Mutating a nanobody against an archaeal SnoaL-like protein

The target is a SnoaL-like domain-containing protein from Archaea, possibly one domain of a larger chain, and the binder is a nanobody.

Target sequence: MTAEATIEAYYDALRAGDPLYPFFAASESIVKFGITDQLAGYDEIRASLREQTDTTEDWTVESRQLRVSEHESTAWFSDDVLMAWRSTEDGEHREHETRWNGTLRRDDDDWQFVGMHVSTADADTTSGSATTRESTATGGTGER

Starting nanobody: EVQLVESGGGLVQAGGSLRLSCVASGITFSDRGMAWYRQPPGNERDWVATIHRESTDYADSVKGRFTVSRDNAKNTLYLQMNSLEPEDTATYYCWDFRGNIWGQGTLVTVSS

In silico complex, binder last:
Amino acid sequence: MTAEATIEAYYDALRAGDPLYPFFAASESIVKFGITDQLAGYDEIRASLREQTDTTEDWTVESRQLRVSEHESTAWFSDDVLMAWRSTEDGEHREHETRWNGTLRRDDDDWQFVGMHVSTADADTTSGSATTRESTATGGTGER
Amino acid sequence: EVQLVESGGGLVQAGGSLRLSCVASGITFSDRGMAWYRQPPGNERDWVATIHRESTDYADSVKGRFTVSRDNAKNTLYLQMNSLEPEDTATYYCWDFRGNIWGQGTLVTVSS
Repeated sequence: MTAEATIEAYYDALRAGDPLYPFFAASESIVKFGITDQLAGYDEIRASLREQTDTTEDWTVESRQLRVSEHESTAWFSDDVLMAWRSTEDGEHREHETRWNGTLRRDDDDWQFVGMHVSTADADTTSGSATTRESTATGGTGER
Repeated sequence: EVQLVESGGGLVQAGGSLRLSCVASGITFSDRGMAWYRQPPGNERDWVATIHRESTDYADSVKGRFTVSRDNAKNTLYLQMNSLEPEDTATYYCWDFRGNIWGQGTLVTVSS
């Protein structure tokens, strides 16, 4: 199986509200950066992604520029991804144009994430047409 | 190469129990993420339960009734299904997250 297929399966799991944490290496040394958080090690990643599954629904994930490189047992990727979901806690819809970067390692049989970084650009025009300057609150809560 | 074979399906009355097995070959089983999914007749495949290392998770519809476990010495994943309801009628599949591989499925029919 290719690293690209693993990344696409992760996006499918996110769209479906399926478990995400099994895609990560079960290691203390891995880090996942989400839009608003940093998760160090497998246990933090698992706990955070379980809570995400419990508190979000109606996911949209649009991969727009996925680029994947593989060399022996290592792979790295970048992507531009539109992400949207609804919070089950407050009913609010969230939407972000995000940038993804990450690293995978093949262990015996298949690819696992060993690092992932998801960010959004700080180009704050909440409506894209605002003409009045305001102090911008920090963005939404992406656990990606 | 990974191969997965499900067994243990059958016809059971509502309120009954079944235990499904999934035997894996071509892998070291111990730390792998594995899951059970089910496909009701005429519907899409739905997630049921996941095991990864020592951690387990369940879909809300089966919590408290189903238990996923594994025996690493036998390379076997189990799904213990109790208090079965007609809505549990489906073909059940095991899934290997690392290999991106499905088994062929085992049919469970729960009659009222």

Numbering runs sequentially along each chain and follows no antibody scheme. The site centres on target residues D18 to A26, a stretch of loop and helix that presents the rings of P19, Y21, P22 and F23. It is flanked by a helix carrying Y42, R46 and R50, and by the largely acidic segment from D107 to Q112.

At the start, the nanobody's framework residues Y37 and W47 meet target D18 and P19. CDR2 reaches the arginine-bearing helix, CDR1 faces the acidic segment, and CDR3 spans that segment and the central rings. All structures and effects described here come from computational prediction, and none has been measured.

1. The S55D+F97Y mutant, modelled in complex with the target, appears to be a far stronger binder than the starting design. In CDR2, S55 simply rests against target R46, whereas D55 adds a salt bridge to it. In CDR3, Y97 keeps the phenylalanine's contact with target P22 and F23 and trades packing on P19 for a hydrogen bond to its backbone. Binder W47 and W95 also settle against target D18 and F23, respectively. Both mutations make chemical sense, but this mutant cannot divide the credit between them. It becomes the current lead.

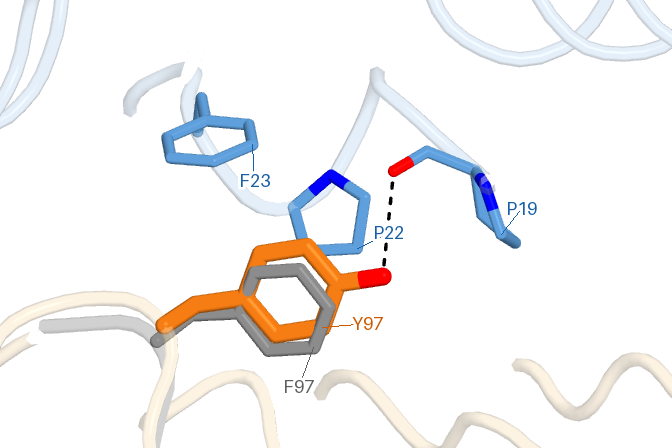
F97Y beside target P19, P22 and F23, with the old side chain in gray, the new one in orange and target residues in blue. Throughout, dashed lines are the polar contacts of just the one model drawn; the text counts only contacts that most of the models share.

2. With G33M installed, the nanobody is predicted to be a far poorer binder than the current lead. G33, in CDR1, only grazes target P22. The methionine mutant cannot be placed on the target with any confidence, so there are no new contacts to read, though a long side chain may simply not fit here.

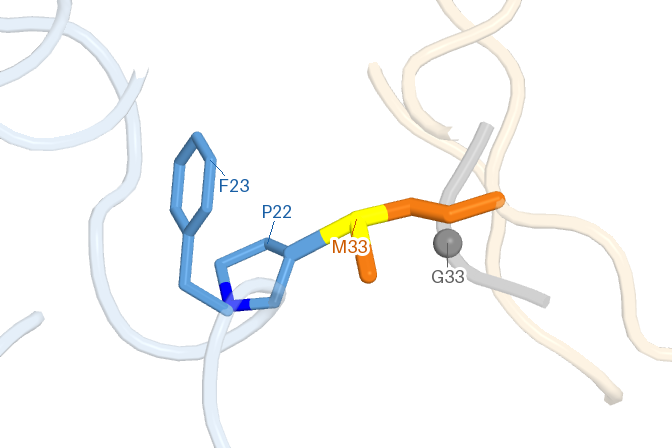
G33M with target P22 and F23.

3. With G33L, predicted binding weakens sharply. The leucine does lie against target P22, but binder W47 loses contact with target D18, binder H52 with target P22, and binder R53 with target A26. Taken with the methionine result, this suggests that bulk at position 33 props the surfaces apart, while glycine lets the neighbouring residues seat. G33 stays.

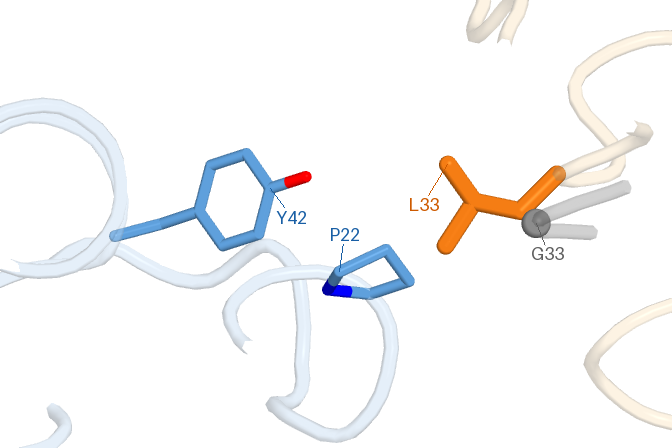
G33L with target P22 and Y42.

4. The R32K mutant, as modelled, seems to bind much like the current lead. Arginine and lysine at this CDR1 position both form a salt bridge with target D110, so the shape of the charged group appears to matter little. The lead keeps R32.

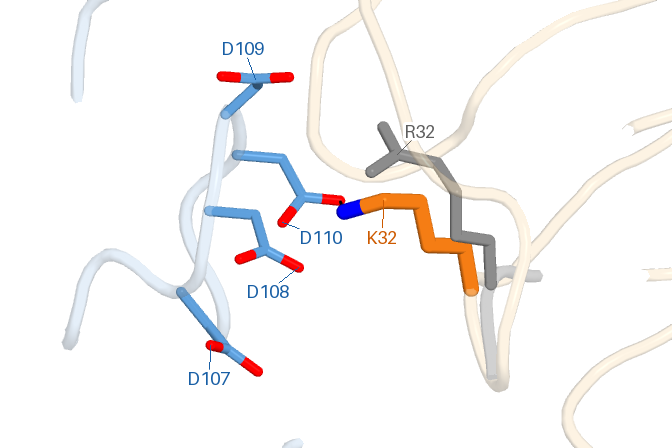
R32K with target D107, D108, D109 and D110.

5. With H52I in place, the nanobody is expected to be a markedly inferior binder. In CDR2, H52 sits against target Y21, P22 and Y42 and hydrogen bonds to Y42, while isoleucine keeps only the Y21 contact. Binder W95 also leaves target F23, and binder Y97 loses its bond to the target's P19 backbone. A branched aliphatic group is probably a poor substitute for a flat, polar ring, and the mutation is dropped.

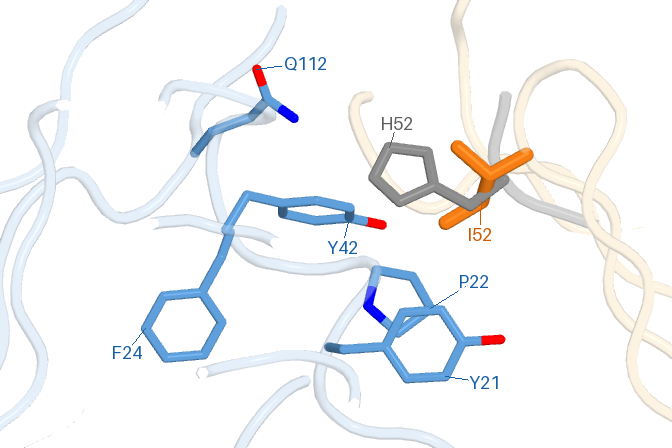
H52I among target Y21, P22, F24, Y42 and Q112.

6. With R53Y+R98M, computed binding weakens. In CDR2, Y53 still touches target A26 but lacks the arginine's hydrogen bond to that backbone. In CDR3, M98 still lies along target D110 and Q112 but cannot replace the salt bridge to D107. Each mutation preserves packing while giving up a polar interaction, so either or both could be responsible. Neither is kept.

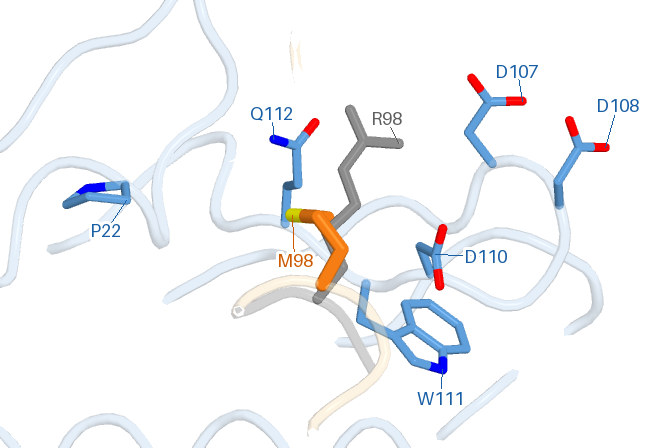
R98M with target D107, D110, Q112 and nearby residues.

7. The H52Y mutant, modelled on the target, looks like a stronger binder. Tyrosine retains the histidine's packing against target Y21, P22 and Y42, and it hydrogen bonds to Q112 and to the backbone of F24 and A26. Position 52 no longer bonds to target Y42, but binder D55 now does. The longer ring and its hydroxyl seem to reach polar groups that histidine cannot. H52Y joins S55D+F97Y in the current lead.

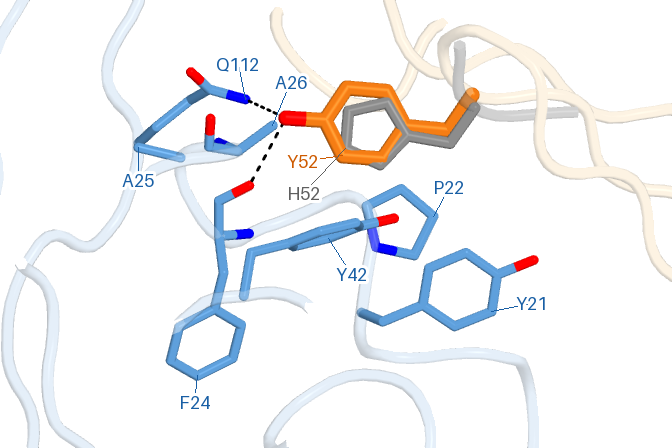
H52Y among target Y21, P22, F24, A26, Y42 and Q112.

8. With G33M+D57Q installed, the nanobody is predicted to bind far less well. In the current lead, G33 skims target P22, and D57 in CDR2 hydrogen bonds to target Y21 and forms a salt bridge with R50. The mutant gives no reliable model of the complex. Glutamine would forfeit the charge pair, but G33M was already very damaging alone, so we learn little about D57Q. Both are set aside.

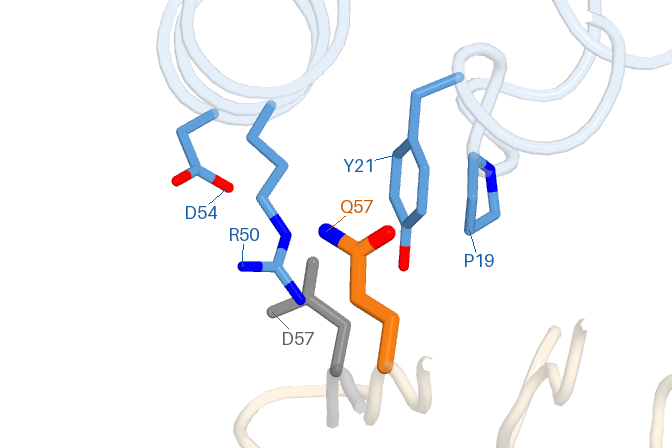
D57Q with target P19, Y21, R50 and D54.

9. With T50I+Y97L, modelled binding falls steeply. In CDR2, T50 is only in glancing contact with target P19, Y21 and P22, and isoleucine fits more closely against the prolines. L97 still meets target P22 and F23 but has no hydroxyl for the P19 backbone, and binder W95 comes off target F23. Losing the tyrosine is a plausible cause, although crowding by I50 cannot be excluded. The lead is unchanged.

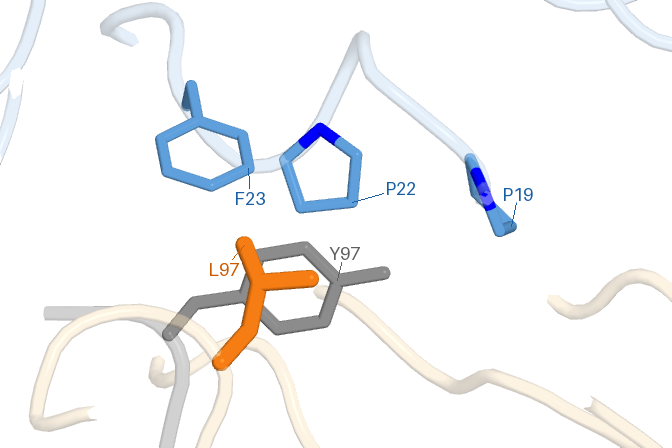
Y97L with target P19, P22 and F23.

10. The Y52V mutant appears, in the modelled complex, to be a weaker binder. Valine touches target Y21 and P22 but gives up Y42 and the hydrogen bonds to F24, A26 and Q112. Binder D55 and Y97 lose their hydrogen bonds too, and binder D96 approaches the like charge of target D110. New bonds from binder R53 to the target's A26 backbone and from the binder's G99 backbone to target D110 evidently do not compensate. A polar ring again seems preferred, and Y52 stays, though the contacts do not explain why valine costs less than isoleucine did.

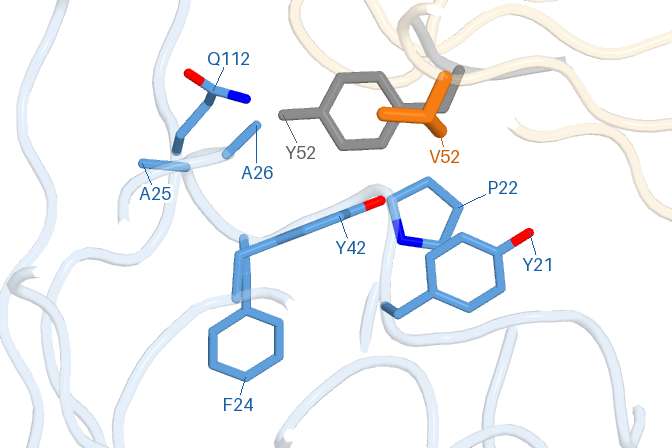
Y52V among target Y21, P22, F24, A26, Y42 and Q112.

11. With Y97T in place, the nanobody is expected to prove a much poorer binder. Threonine hardly reaches target P22 and F23 and makes no bond to the P19 backbone. Binder Y52 loses its bond to target A26, and binder W95 its contact with target F23. Binder R98 now touches F23, and the backbone of binder T56 bonds to target R46, but these seem small returns for uncovering the central rings. Y97 is retained.

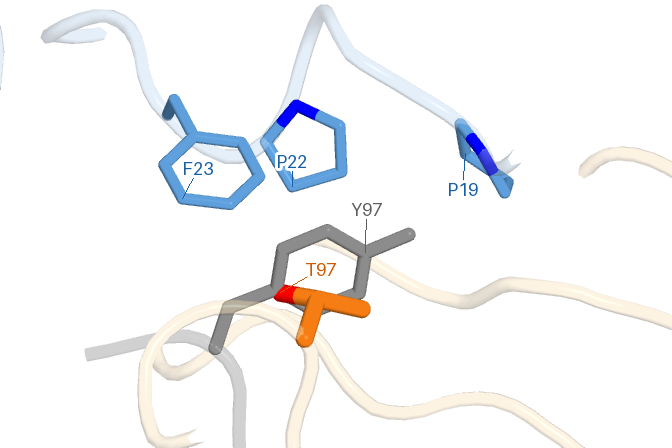
Y97T with target P19, P22 and F23.

12. With R32L, predicted binding holds steady. Leucine gives up the salt bridge to target D110 and scarcely contacts that residue, while binder T50 moves against target P19. Since both lysine and leucine are tolerated, this charge pair probably contributes little, as is common for salt bridges that compete with water. The lead still carries R32.

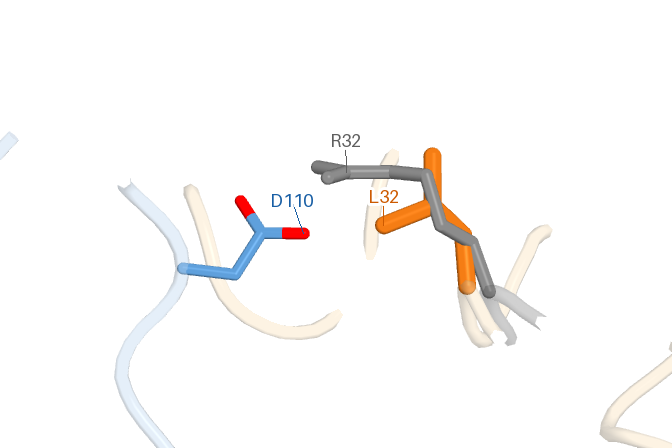
R32L with target D110.

13. The Y97F mutant, modelled with the target, seems a weaker binder and is not kept. This reversion removes only the hydroxyl: the ring still covers target P22 and F23, but the hydrogen bond to the P19 backbone is gone. The hydroxyl therefore appears useful, and the milder penalty compared with threonine suggests that the ring has value of its own.

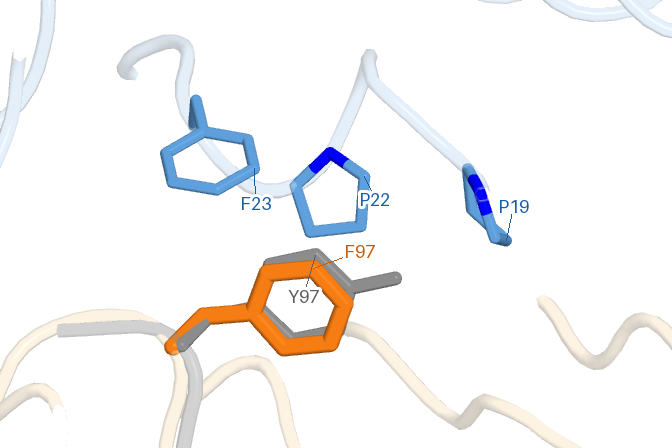
Y97F with target P19, P22 and F23.

14. With Y97N installed, the nanobody is predicted to be a far inferior binder. Asparagine keeps contact with target F23 but loses P22 and the bond to the P19 backbone, and binder D96 comes close to the similarly charged target D110. A small polar group apparently cannot stand in for an aromatic ring on this nonpolar surface. The lead stays as it is.

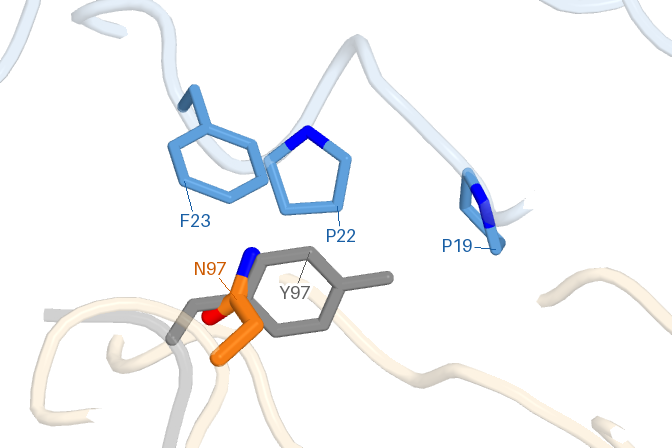
Y97N with target P19, P22 and F23.

15. With N100L, computed binding improves. N100, in CDR3, lies against target M1 and A9, and leucine keeps those contacts while adding A5 on the N-terminal helix. Methionine and alanine side chains offer an amide little to bond with, so a hydrophobic residue is probably the better match, even though binder W95 loses contact with target F23. N100L is carried forward in the current lead.

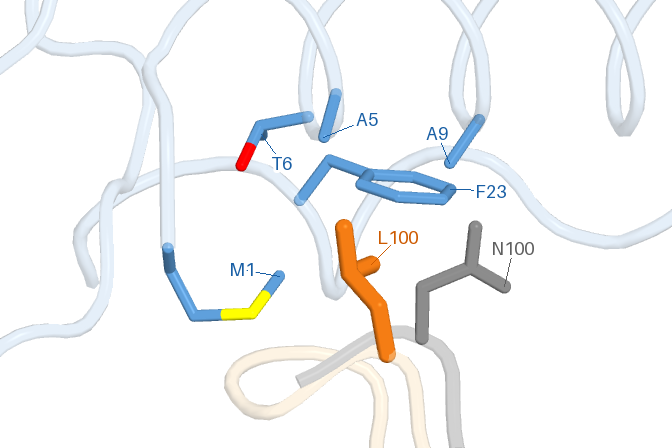
N100L with target M1, A5, T6, A9 and F23.

16. The Y97N mutant, now modelled in the L100 background, again seems a weaker binder, though by a smaller margin. The bond to the target's P19 backbone is lost, but this time asparagine touches both P22 and F23 and hydrogen bonds to the P22 backbone, which may soften the penalty. Binder D57 also stops packing against target R50. Tyrosine remains in the lead.

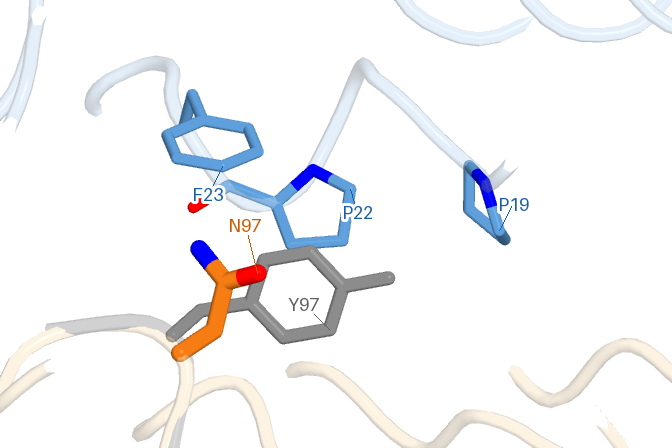
Y97N alongside target P19, P22 and F23.

17. With R98K in place, the nanobody is expected to be a roughly equivalent binder. Lysine preserves the salt bridge to target D107 and the packing along D110 and Q112, without the arginine's bond to the D107 backbone. A long, positive side chain seems sufficient. Binder Y97 also loses its hydrogen bond to target P19 at no evident cost, a caution that this bond may not fully explain tyrosine's advantage. R98 is retained.

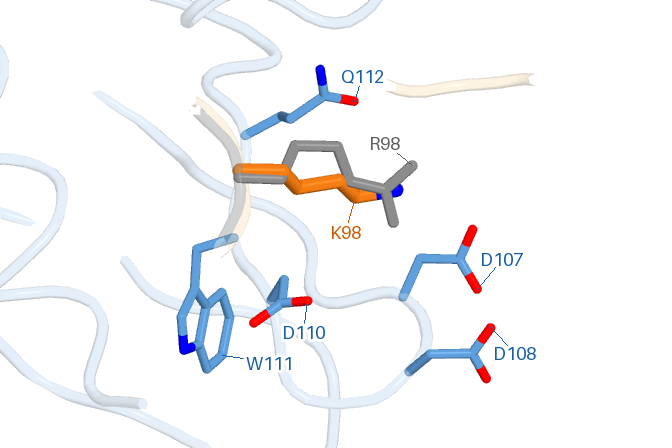
R98K with target D107, D108, D110, W111 and Q112.

18. With D55S, predicted binding is essentially unchanged. Restoring serine removes the salt bridge and packing with target R46 and the hydrogen bond to Y42, leaving a contact with target Y21 instead. The aspartate's interactions thus seem dispensable in this background. Because reverting position 97 did carry a cost, F97Y probably supplied more of the first mutant's gain, although both reversions were made in later leads. The lead keeps D55.

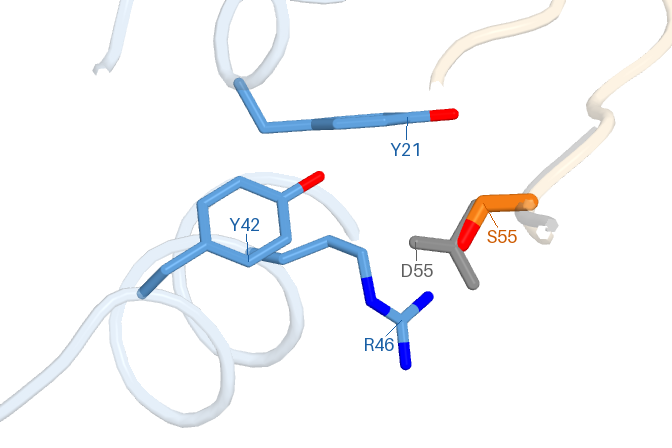
D55S with target Y21, Y42 and R46.

The best design overall is mutant 15, which carries H52Y+S55D+F97Y+N100L. It is predicted to bind far better than the starting nanobody, and its interface is modelled with confidence.

Final nanobody: EVQLVESGGGLVQAGGSLRLSCVASGITFSDRGMAWYRQPPGNERDWVATIYREDTDYADSVKGRFTVSRDNAKNTLYLQMNSLEPEDTATYYCWDYRGLIWGQGTLVTVSS

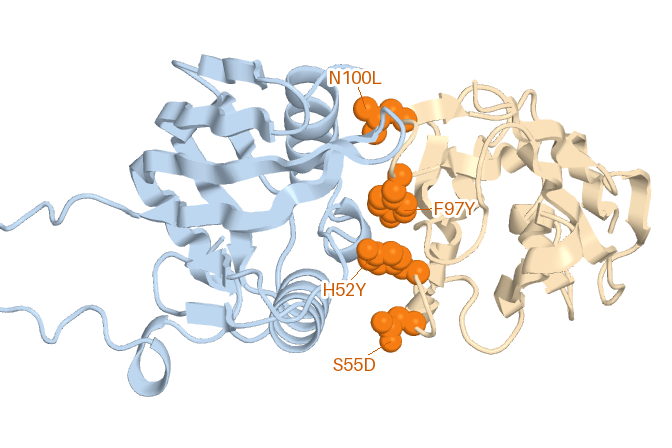
The whole final complex, with the target in pale blue, the binder in pale orange and the side chains changed by H52Y+S55D+F97Y+N100L as orange spheres.

Against this target, the predictions favor tyrosines at binder positions 52 and 97, where each lays a ring against target P22 and its aromatic neighbours and offers a hydroxyl to nearby backbone. They also favor a hydrophobic residue such as leucine at 100, facing target M1, A5 and A9, and glycine at 33, where there seems to be little room. Binder Y37 and W47 against target D18 and P19, and binder D57 against target Y21 and R50, complete the modelled interface, but none was mutated alone.

The charged positions tested singly are more forgiving. Binder position 98 accepts arginine or lysine opposite target D107, and the salt bridges from 32 and 55 can each be lost with little predicted effect. The changes to avoid are bulky residues at 33, branched aliphatic residues at 52, the paired removal of the arginines at 53 and 98, and replacement of the tyrosine at 97, above all by a side chain with no aromatic ring.